Client: The target is an EthD family reductase from Alphaproteobacteria, possibly just one domain: MLTLCAYYEGDVPEGDRQRFDDHVRNIHLPLVARYPGLHSLRYHRGTPWNGAGPDHYLAFELGFASRADFDRAMASDIRRQAREDVGNFLPLFRGTVRHVLHETDDIPVPG

The starting design is an 83-residue minibinder: SFDPDEDQVLQPIVRAEYAVRKARQARKDGDRATFEKYLGELADNVAKAEKAYGELADPTTEYAQDSRRRIEQLKRDLAELQG

The predicted pose of the binder on its target:
């Protein structure tokens, strides 16, 4: 399994936060969900740990069952549309966005 | 194909495109402080986009060619807003 993650490292100023979060949740993620070959889609909202603020405001997690599925998604028209939509919310974000591709193994949890 | 370097180019491009829109609106509104802020952000992000573009391993991809076209338009926009 391959997992593509996008880590949003920073924050959104309070005046823009609702607009940013609403666009991501109601427009961008539903578009990403239409990727051909996509096996799973999760998003993570950063939360404080040990009194420190989160390093990531949010993260997207896109799961693919195979390299072939990943390649099909990245070559798709949905990918083009998703990249175009980034311009509608990324400018409201103060920080950086890193993309990381993982080889993922699920480890069964007893119990 | 996924290329992390293409994301390094895309991010300053979309920020610069936003800065063009904000600077133009501020100019229309007579808001000099906001205009100068976004003119500065535009210039900074054009520089970042050019640097990231020059570091691309494969400038022949569709995304790289689209990025090139957008950077050239942003340079024209910057010149217009500075003049």

Where do they meet?

Consultant: The target offers a helical stretch with charged Arg79, Arg83 and Glu84, followed by Val86, Gly87, Leu90, Pro91 and Leu92. Nearby are a loop at Phe93 and Arg94, strand residues Gly95, Val97 and His99, and a nonpolar patch of Leu4, Phe70 and Met74. The binder mainly uses its first helix, the preceding loop and part of its third helix. Every structure and outcome here is computed rather than measured.

Client: Take the starting design as the baseline until a mutant beats it. Is the interaction likely to be reinforced by D7Y, Y18M and R21H?

Consultant: No, likely undermined, and severely. In the baseline, binder Asp7 forms salt bridges with target Arg79 and Arg83, binder Tyr18 rests on target Pro91, and binder Arg21 has no regular partner. The mutant cannot be placed reliably, so its contacts are unknown, though losing the acid is a plausible cause.

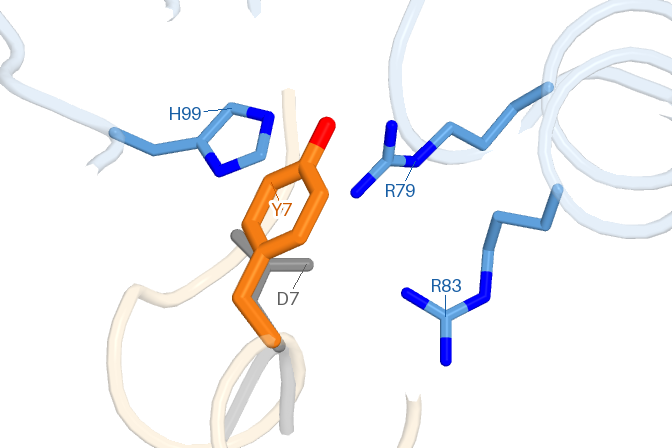
D7Y, overlaid on the earlier pose by target Arg79, Arg83 and His99, with the old side chain gray, the new orange and target residues blue. These views use one predicted model apiece and draw its polar contacts as dashes; a bond that most other predictions lack is treated as absent in the text.

Client: With D7E, A33K and K48R, is binding tightened or loosened?

Consultant: Tightened, by the look of the prediction, and this becomes the baseline. Binder Glu7 keeps aspartate's salt bridges and its contact with target His99. Positions 33 and 48, in the binder's second helix, make no lasting target contact before or after. Glutamate's extra reach may suit the arginines, but unchanged contacts cannot explain the gain.

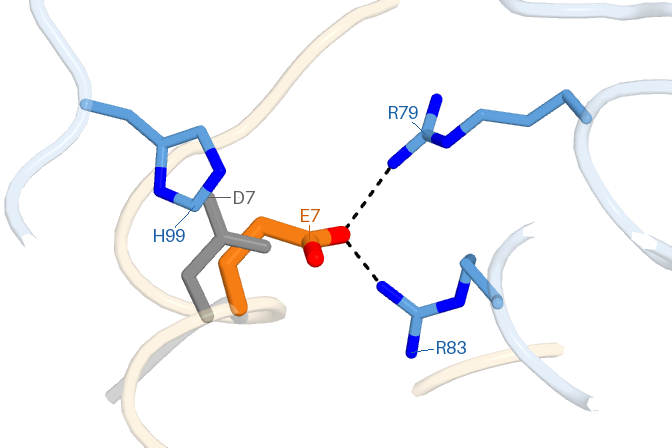
D7E beside target Arg79, Arg83 and His99.

Client: If we make F2R and L10P, do we lose affinity?

Consultant: Yes, predicted affinity falls sharply. Binder Phe2, in the opening loop, nestles among target Leu4, Phe70, Met74, Arg79 and His99, while binder Leu10 leans on target Arg83. No dependable pose emerges for the mutant. Arginine would bring charge to a largely greasy patch, and proline could disrupt the first helix.

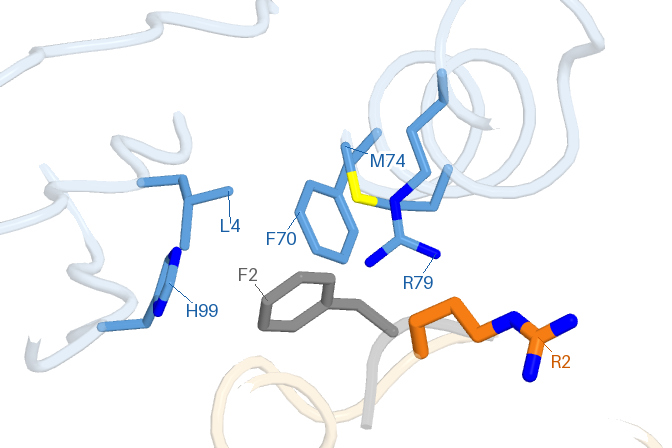
F2R among target Leu4, Phe70, Met74, Arg79 and His99.

Client: How would you classify P12L with V14F: enhancing, neutral or detrimental?

Consultant: Strongly enhancing in the prediction, so both edits join the baseline. Binder Val14 touches target Gly87 and Leu90; Phe14 instead covers Glu84, Val86 and Gly87. Glycine has no side chain, which probably leaves room for a ring. Binder Leu12, like the proline, makes no regular contact but may steady the helix, so the credit cannot be divided. Binder Arg70 also gains a salt bridge to target Glu84, and binder Glu7 settles against target Arg83, while binder Gln11 loses its hydrogen bond to target Val97's backbone.

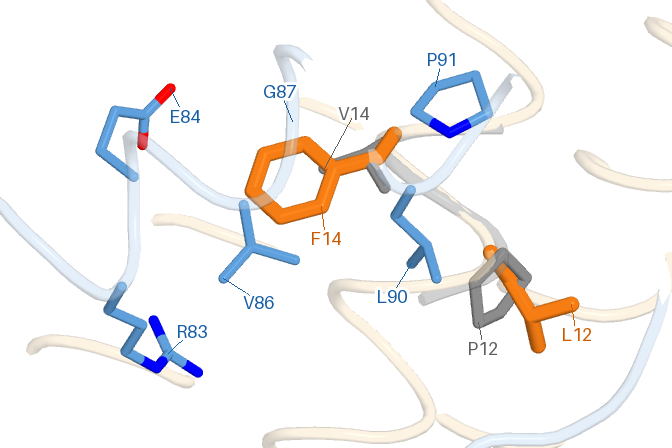
V14F and P12L, with target Glu84, Val86, Gly87 and Leu90.

Client: Are F2L, Y18E and Y63F likely to reinforce the interaction?

Consultant: No, they likely undermine it badly, and the binder's placement becomes uncertain. In the baseline, binder Tyr18 lies over target Pro91 and Leu92, a poor setting for glutamate's charge. Binder Tyr63, in the third helix, rests against target Arg80 and Arg83. Removing its hydroxyl or shrinking Phe2 could also contribute.

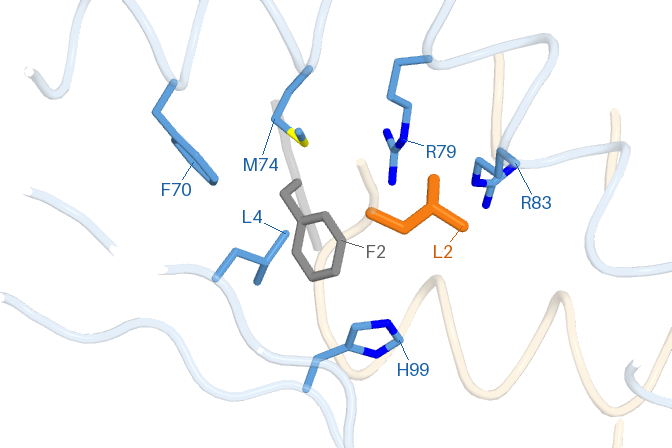
F2L, overlaid on the earlier pose, near target Leu4, Phe70 and Met74.

Client: Do E7M, Q11Y and F14W tighten or loosen binding?

Consultant: They loosen it greatly, by the look of the model, which finds no convincing arrangement. Methionine cannot make binder Glu7's salt bridges. Binder Gln11 fits against target Leu90 and Val97, where tyrosine may be too bulky, and tryptophan may likewise overfill Phe14's space.

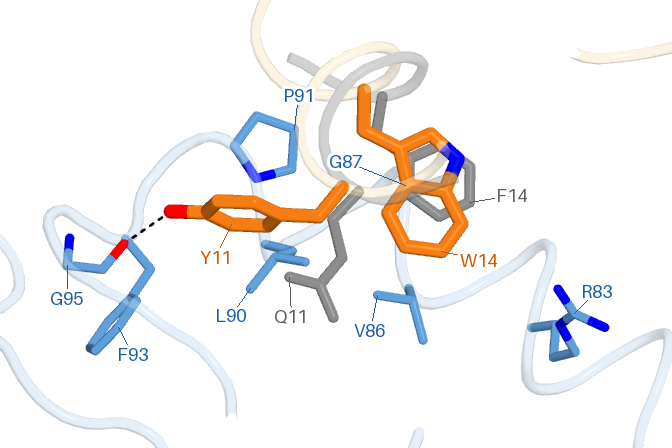
F14W and Q11Y near target Val86, Gly87, Leu90 and Pro91.

Client: If we make E7D, Q11L and F14Y, do we lose affinity?

Consultant: Yes, expected affinity drops steeply, with no trustworthy pose to inspect. Aspartate reaches the target arginines in the starting design, so suspicion falls more on the others: leucine removes binder Gln11's polar tip, and tyrosine adds a hydroxyl where Phe14 meets the target helix.

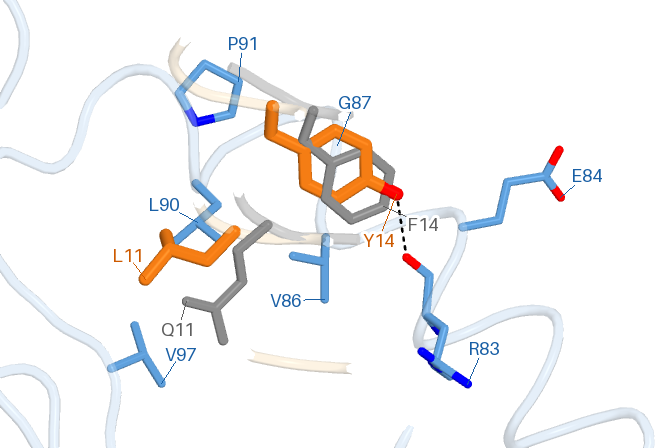
F14Y and Q11L near target Val86, Gly87, Leu90 and Val97.

Client: Is the effect of E7D with Y63Q enhancing, neutral or detrimental?

Consultant: Detrimental, as predicted. Binder Asp7 keeps the salt bridges but loses glutamate's snug fit against target Arg83 and His99. Binder Gln63 hydrogen-bonds to Arg83 but gives up target Arg80, and binder Gln11 slips off target Val97. The new bond apparently does not repay the lost packing.

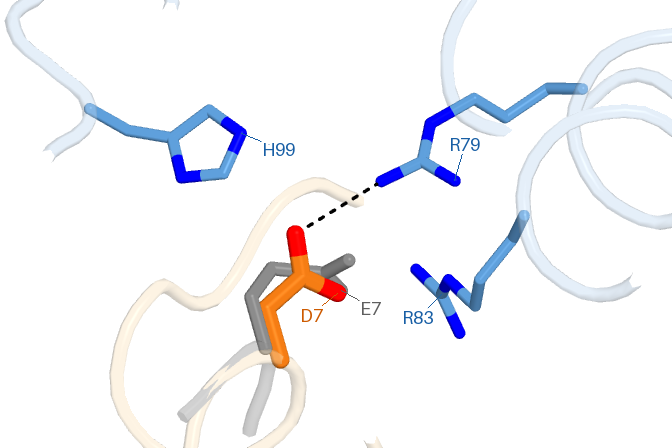
E7D beside target Arg79, Arg83 and His99.

Client: Is the interaction likely to be reinforced by S1E, Q11R and R15K?

Consultant: No, likely much undermined, with no clear docking position. Binder Ser1 only grazes target Met74 and Arg79, but binder Arg15 hydrogen-bonds to the backbone of target Phe93 and Gly95, an arrangement lysine may not reproduce. Arginine at 11 would also put charge beside target Leu90 and Val97.

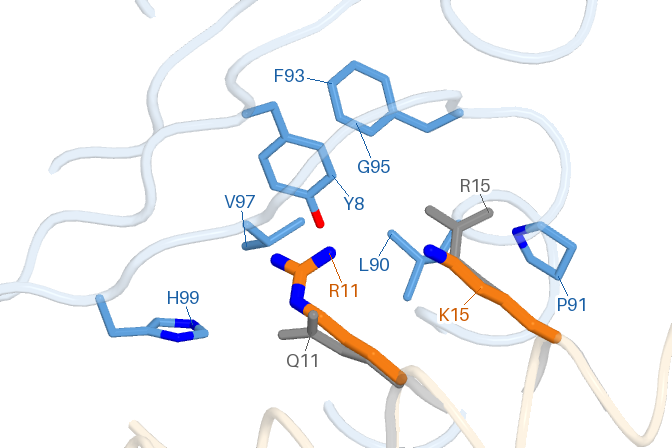
Q11R and R15K, overlaid on the earlier pose, near target Leu90, Phe93, Gly95 and Val97.

Client: With R15K, Y63F and Q65R, is binding tightened or loosened?

Consultant: Considerably loosened, going by the prediction. Binder Lys15 keeps the bond to target Gly95 but not Phe93, perhaps because it lacks arginine's broad hydrogen-bonding head. Binder Phe63 loses target Arg80, and position 65 stays out of contact. Binder Glu6 gains a salt bridge to target Arg83, while binder Glu7 fits less closely there.

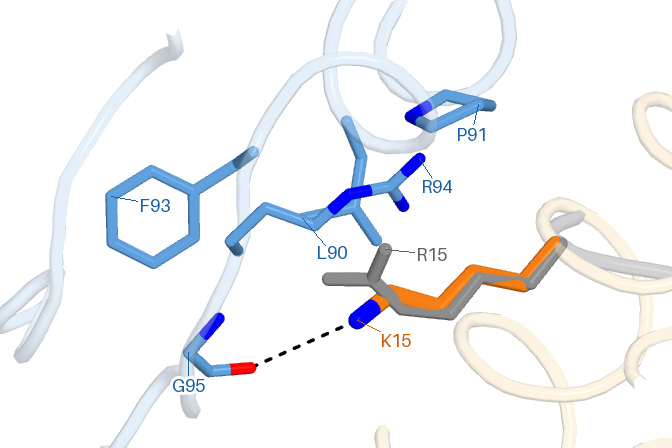
R15K beside target Phe93, Arg94 and Gly95.

Client: Do F14L and R15Q cost us affinity?

Consultant: Yes, computed affinity falls a long way. Binder Leu14 retains target Val86 and Gly87 but misses Glu84. Binder Gln15 trades the Phe93 and Gly95 bonds for one to target Leu90's backbone and a contact with Pro91. Escaping target Arg94's like charge seems insufficient compensation, as does a new backbone bond from binder Ser1 to target Arg79.

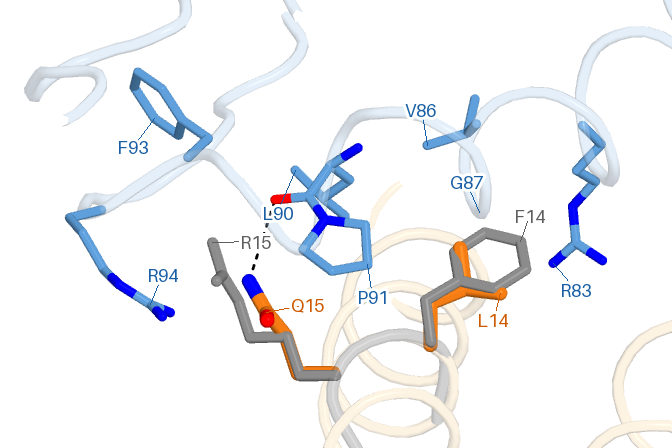
F14L and R15Q near target Val86, Gly87, Leu90 and Phe93.

Client: How would you classify F2I with Y18F?

Consultant: Highly detrimental in the model. Binder Ile2 retains only target Met74 from the ring's pocket, whereas binder Phe18 still covers target Pro91 and Leu92. Binder Glu7 and Gln11 also lose packing against target Arg83 and Val97, respectively. That points toward position 2, though Tyr18's hydroxyl could matter too.

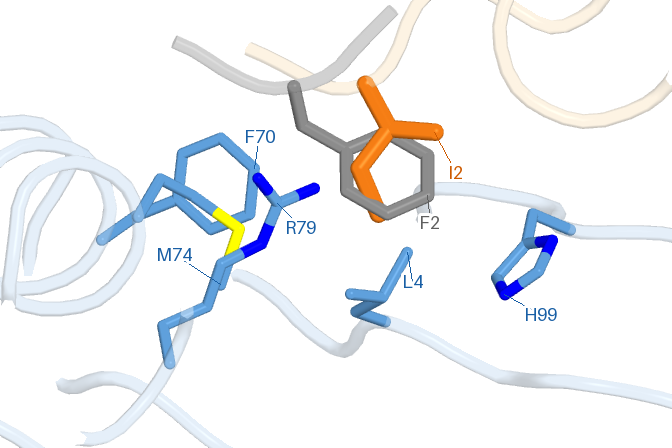
F2I among target Leu4, Phe70, Met74, Arg79 and His99.

Client: Are F2S and E7Y likely to reinforce the interaction?

Consultant: No, they likely undermine it heavily. Binder Ser2 merely brushes target Met74 and Arg79, leaving the nonpolar patch largely uncovered. Binder Tyr7 still lies against target Arg83 and His99 but forms no salt bridges, and binder Gln11 loses target Val97. Both pocket filling and charge pairing suffer.

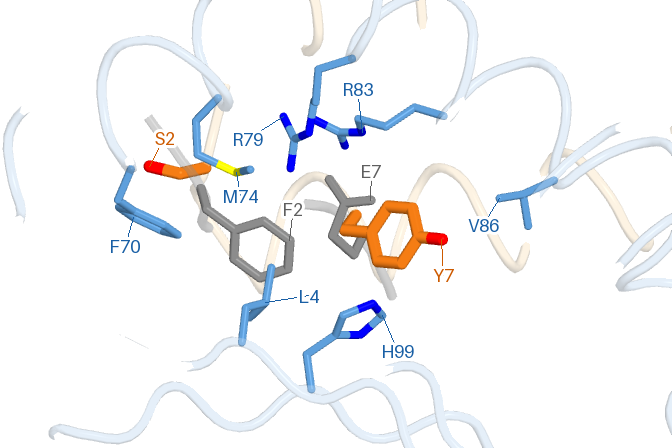
E7Y and F2S near target Phe70, Met74, Arg79, Arg83 and His99.

Client: With F2N and R70Q, is binding tightened or loosened?

Consultant: Much loosened, by the look of the prediction. Small, polar Asn2 on the binder only skims target Met74. In the binder's third helix, neutral Gln70 loses arginine's salt bridge to target Glu84, and binder Glu7 sits less closely against target Arg83. Either edit could account for the drop.

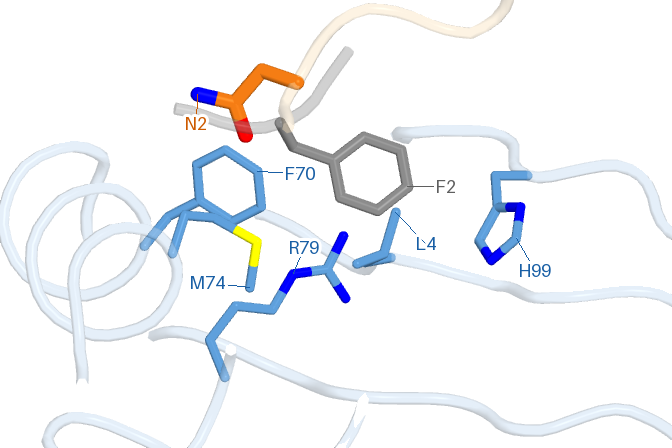
F2N among target Leu4, Phe70, Met74, Arg79 and His99.

Client: If we make Y18Q and R70K, do we lose affinity?

Consultant: Yes, predicted affinity falls markedly. Binder Lys70 preserves the salt bridge to target Glu84, while binder Gln18 keeps target Pro91 but loses Leu92. The missing ring is the likelier cause, since its broad face suits those nonpolar residues, but lysine is not cleared.

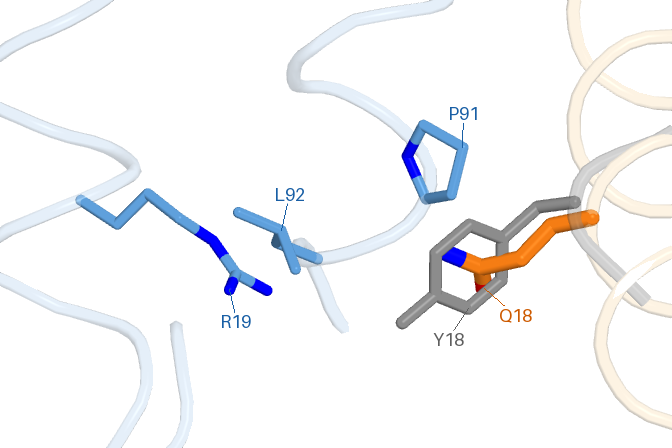
Y18Q near target Arg19, Pro91 and Leu92.

Client: Would you class E7D, R15F and R70E as enhancing, neutral or detrimental?

Consultant: Very detrimental, as computed, and no pose is credible. Phenylalanine's side chain cannot make binder Arg15's hydrogen bonds, and binder Glu70 would face target Glu84 with a like charge. Both look more disruptive than shortening the acid at 7.

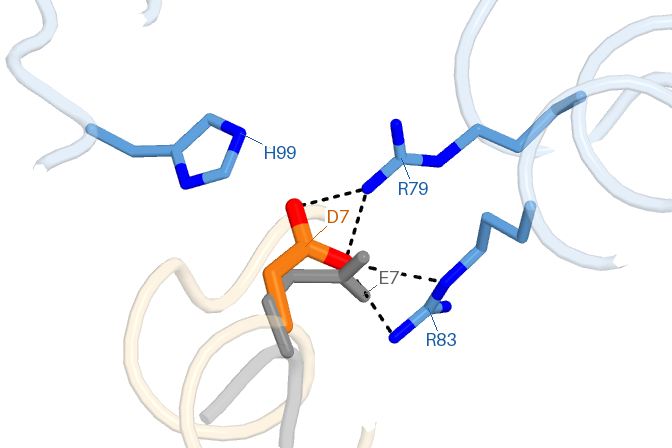
E7D with target Arg79, Arg83 and His99.

Client: Is the interaction likely to be reinforced by F14H, R15K and Y63E?

Consultant: No, likely undermined. Binder His14 keeps phenylalanine's contacts and hydrogen-bonds to target Arg83's backbone. Binder Lys15 touches target Leu90 and bonds to Gly95 but loses Phe93, and binder Glu63 loses target Arg80. Binder Glu6 pairs with Arg83, while binder Asp66 comes unfavorably near target Glu84. The decline is milder than in the other R15K mutants, so a compact ring at 14 may be tolerated.

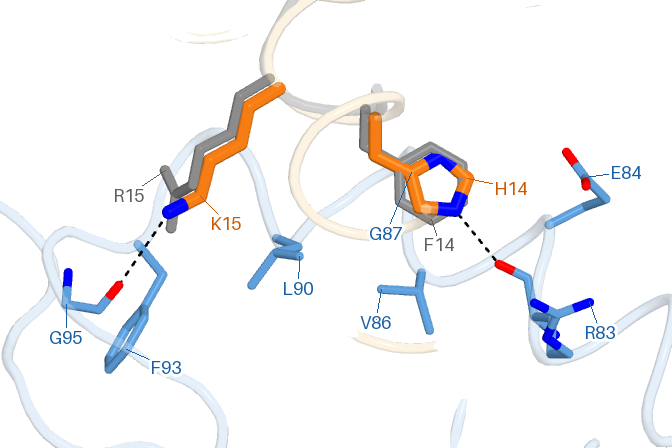
F14H and R15K near target Arg83, Glu84, Gly87, Phe93 and Gly95.

Client: Do F14V and Y18V tighten or loosen binding?

Consultant: They loosen it substantially, judging by the model. Binder Val14 touches only target Gly87, binder Val18 only target Pro91, and binder Arg70's salt bridge disappears. Binder Gln11 regains its bond to target Val97, and binder Ser1 and Tyr63 engage target Arg79, but these apparently cannot replace the rings.

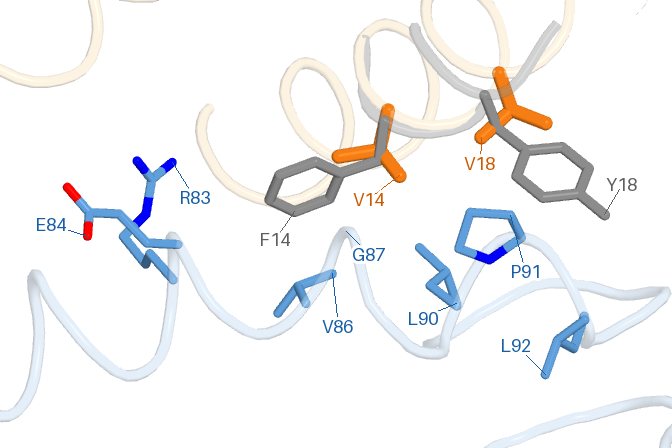
F14V and Y18V near target Glu84, Gly87, Pro91 and Leu92.

Client: Which design comes out best overall?

Consultant: The baseline carrying D7E, P12L, V14F, A33K and K48R, predicted to bind far better than the start, with a confidently modelled interface: SFDPDEEQVLQLIFRAEYAVRKARQARKDGDRKTFEKYLGELADNVARAEKAYGELADPTTEYAQDSRRRIEQLKRDLAELQG

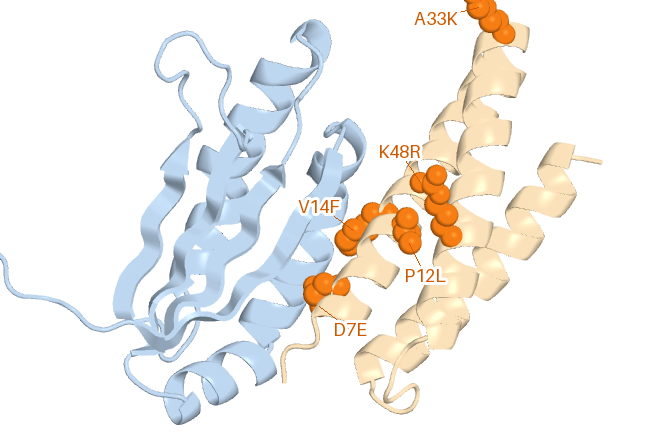
The final complex, with the target pale blue, the binder pale orange and side chains that differ from the start as orange spheres.

Client: What does this target want from a binder?

Consultant: The predictions favor aromatic rings at binder positions 2, 14 and 18: phenylalanine in the target's Leu4, Phe70 and Met74 patch, phenylalanine over Gly87, and tyrosine across Pro91 and Leu92. They favor an acid at 7, preferably glutamate, for target Arg79 and Arg83, and arginine at 15 for the Phe93 and Gly95 backbone, despite nearby Arg94. Binder Leu10, Gln11 and Tyr63 supply further packing, and binder Arg70 pairs with target Glu84.

They disfavor replacing those rings with smaller, non-aromatic side chains, enlarging Phe14, neutralizing positions 7 or 70, and placing proline at 10 or 12 in the first helix. Since every mutant combines edits, these preferences remain inferences about each position.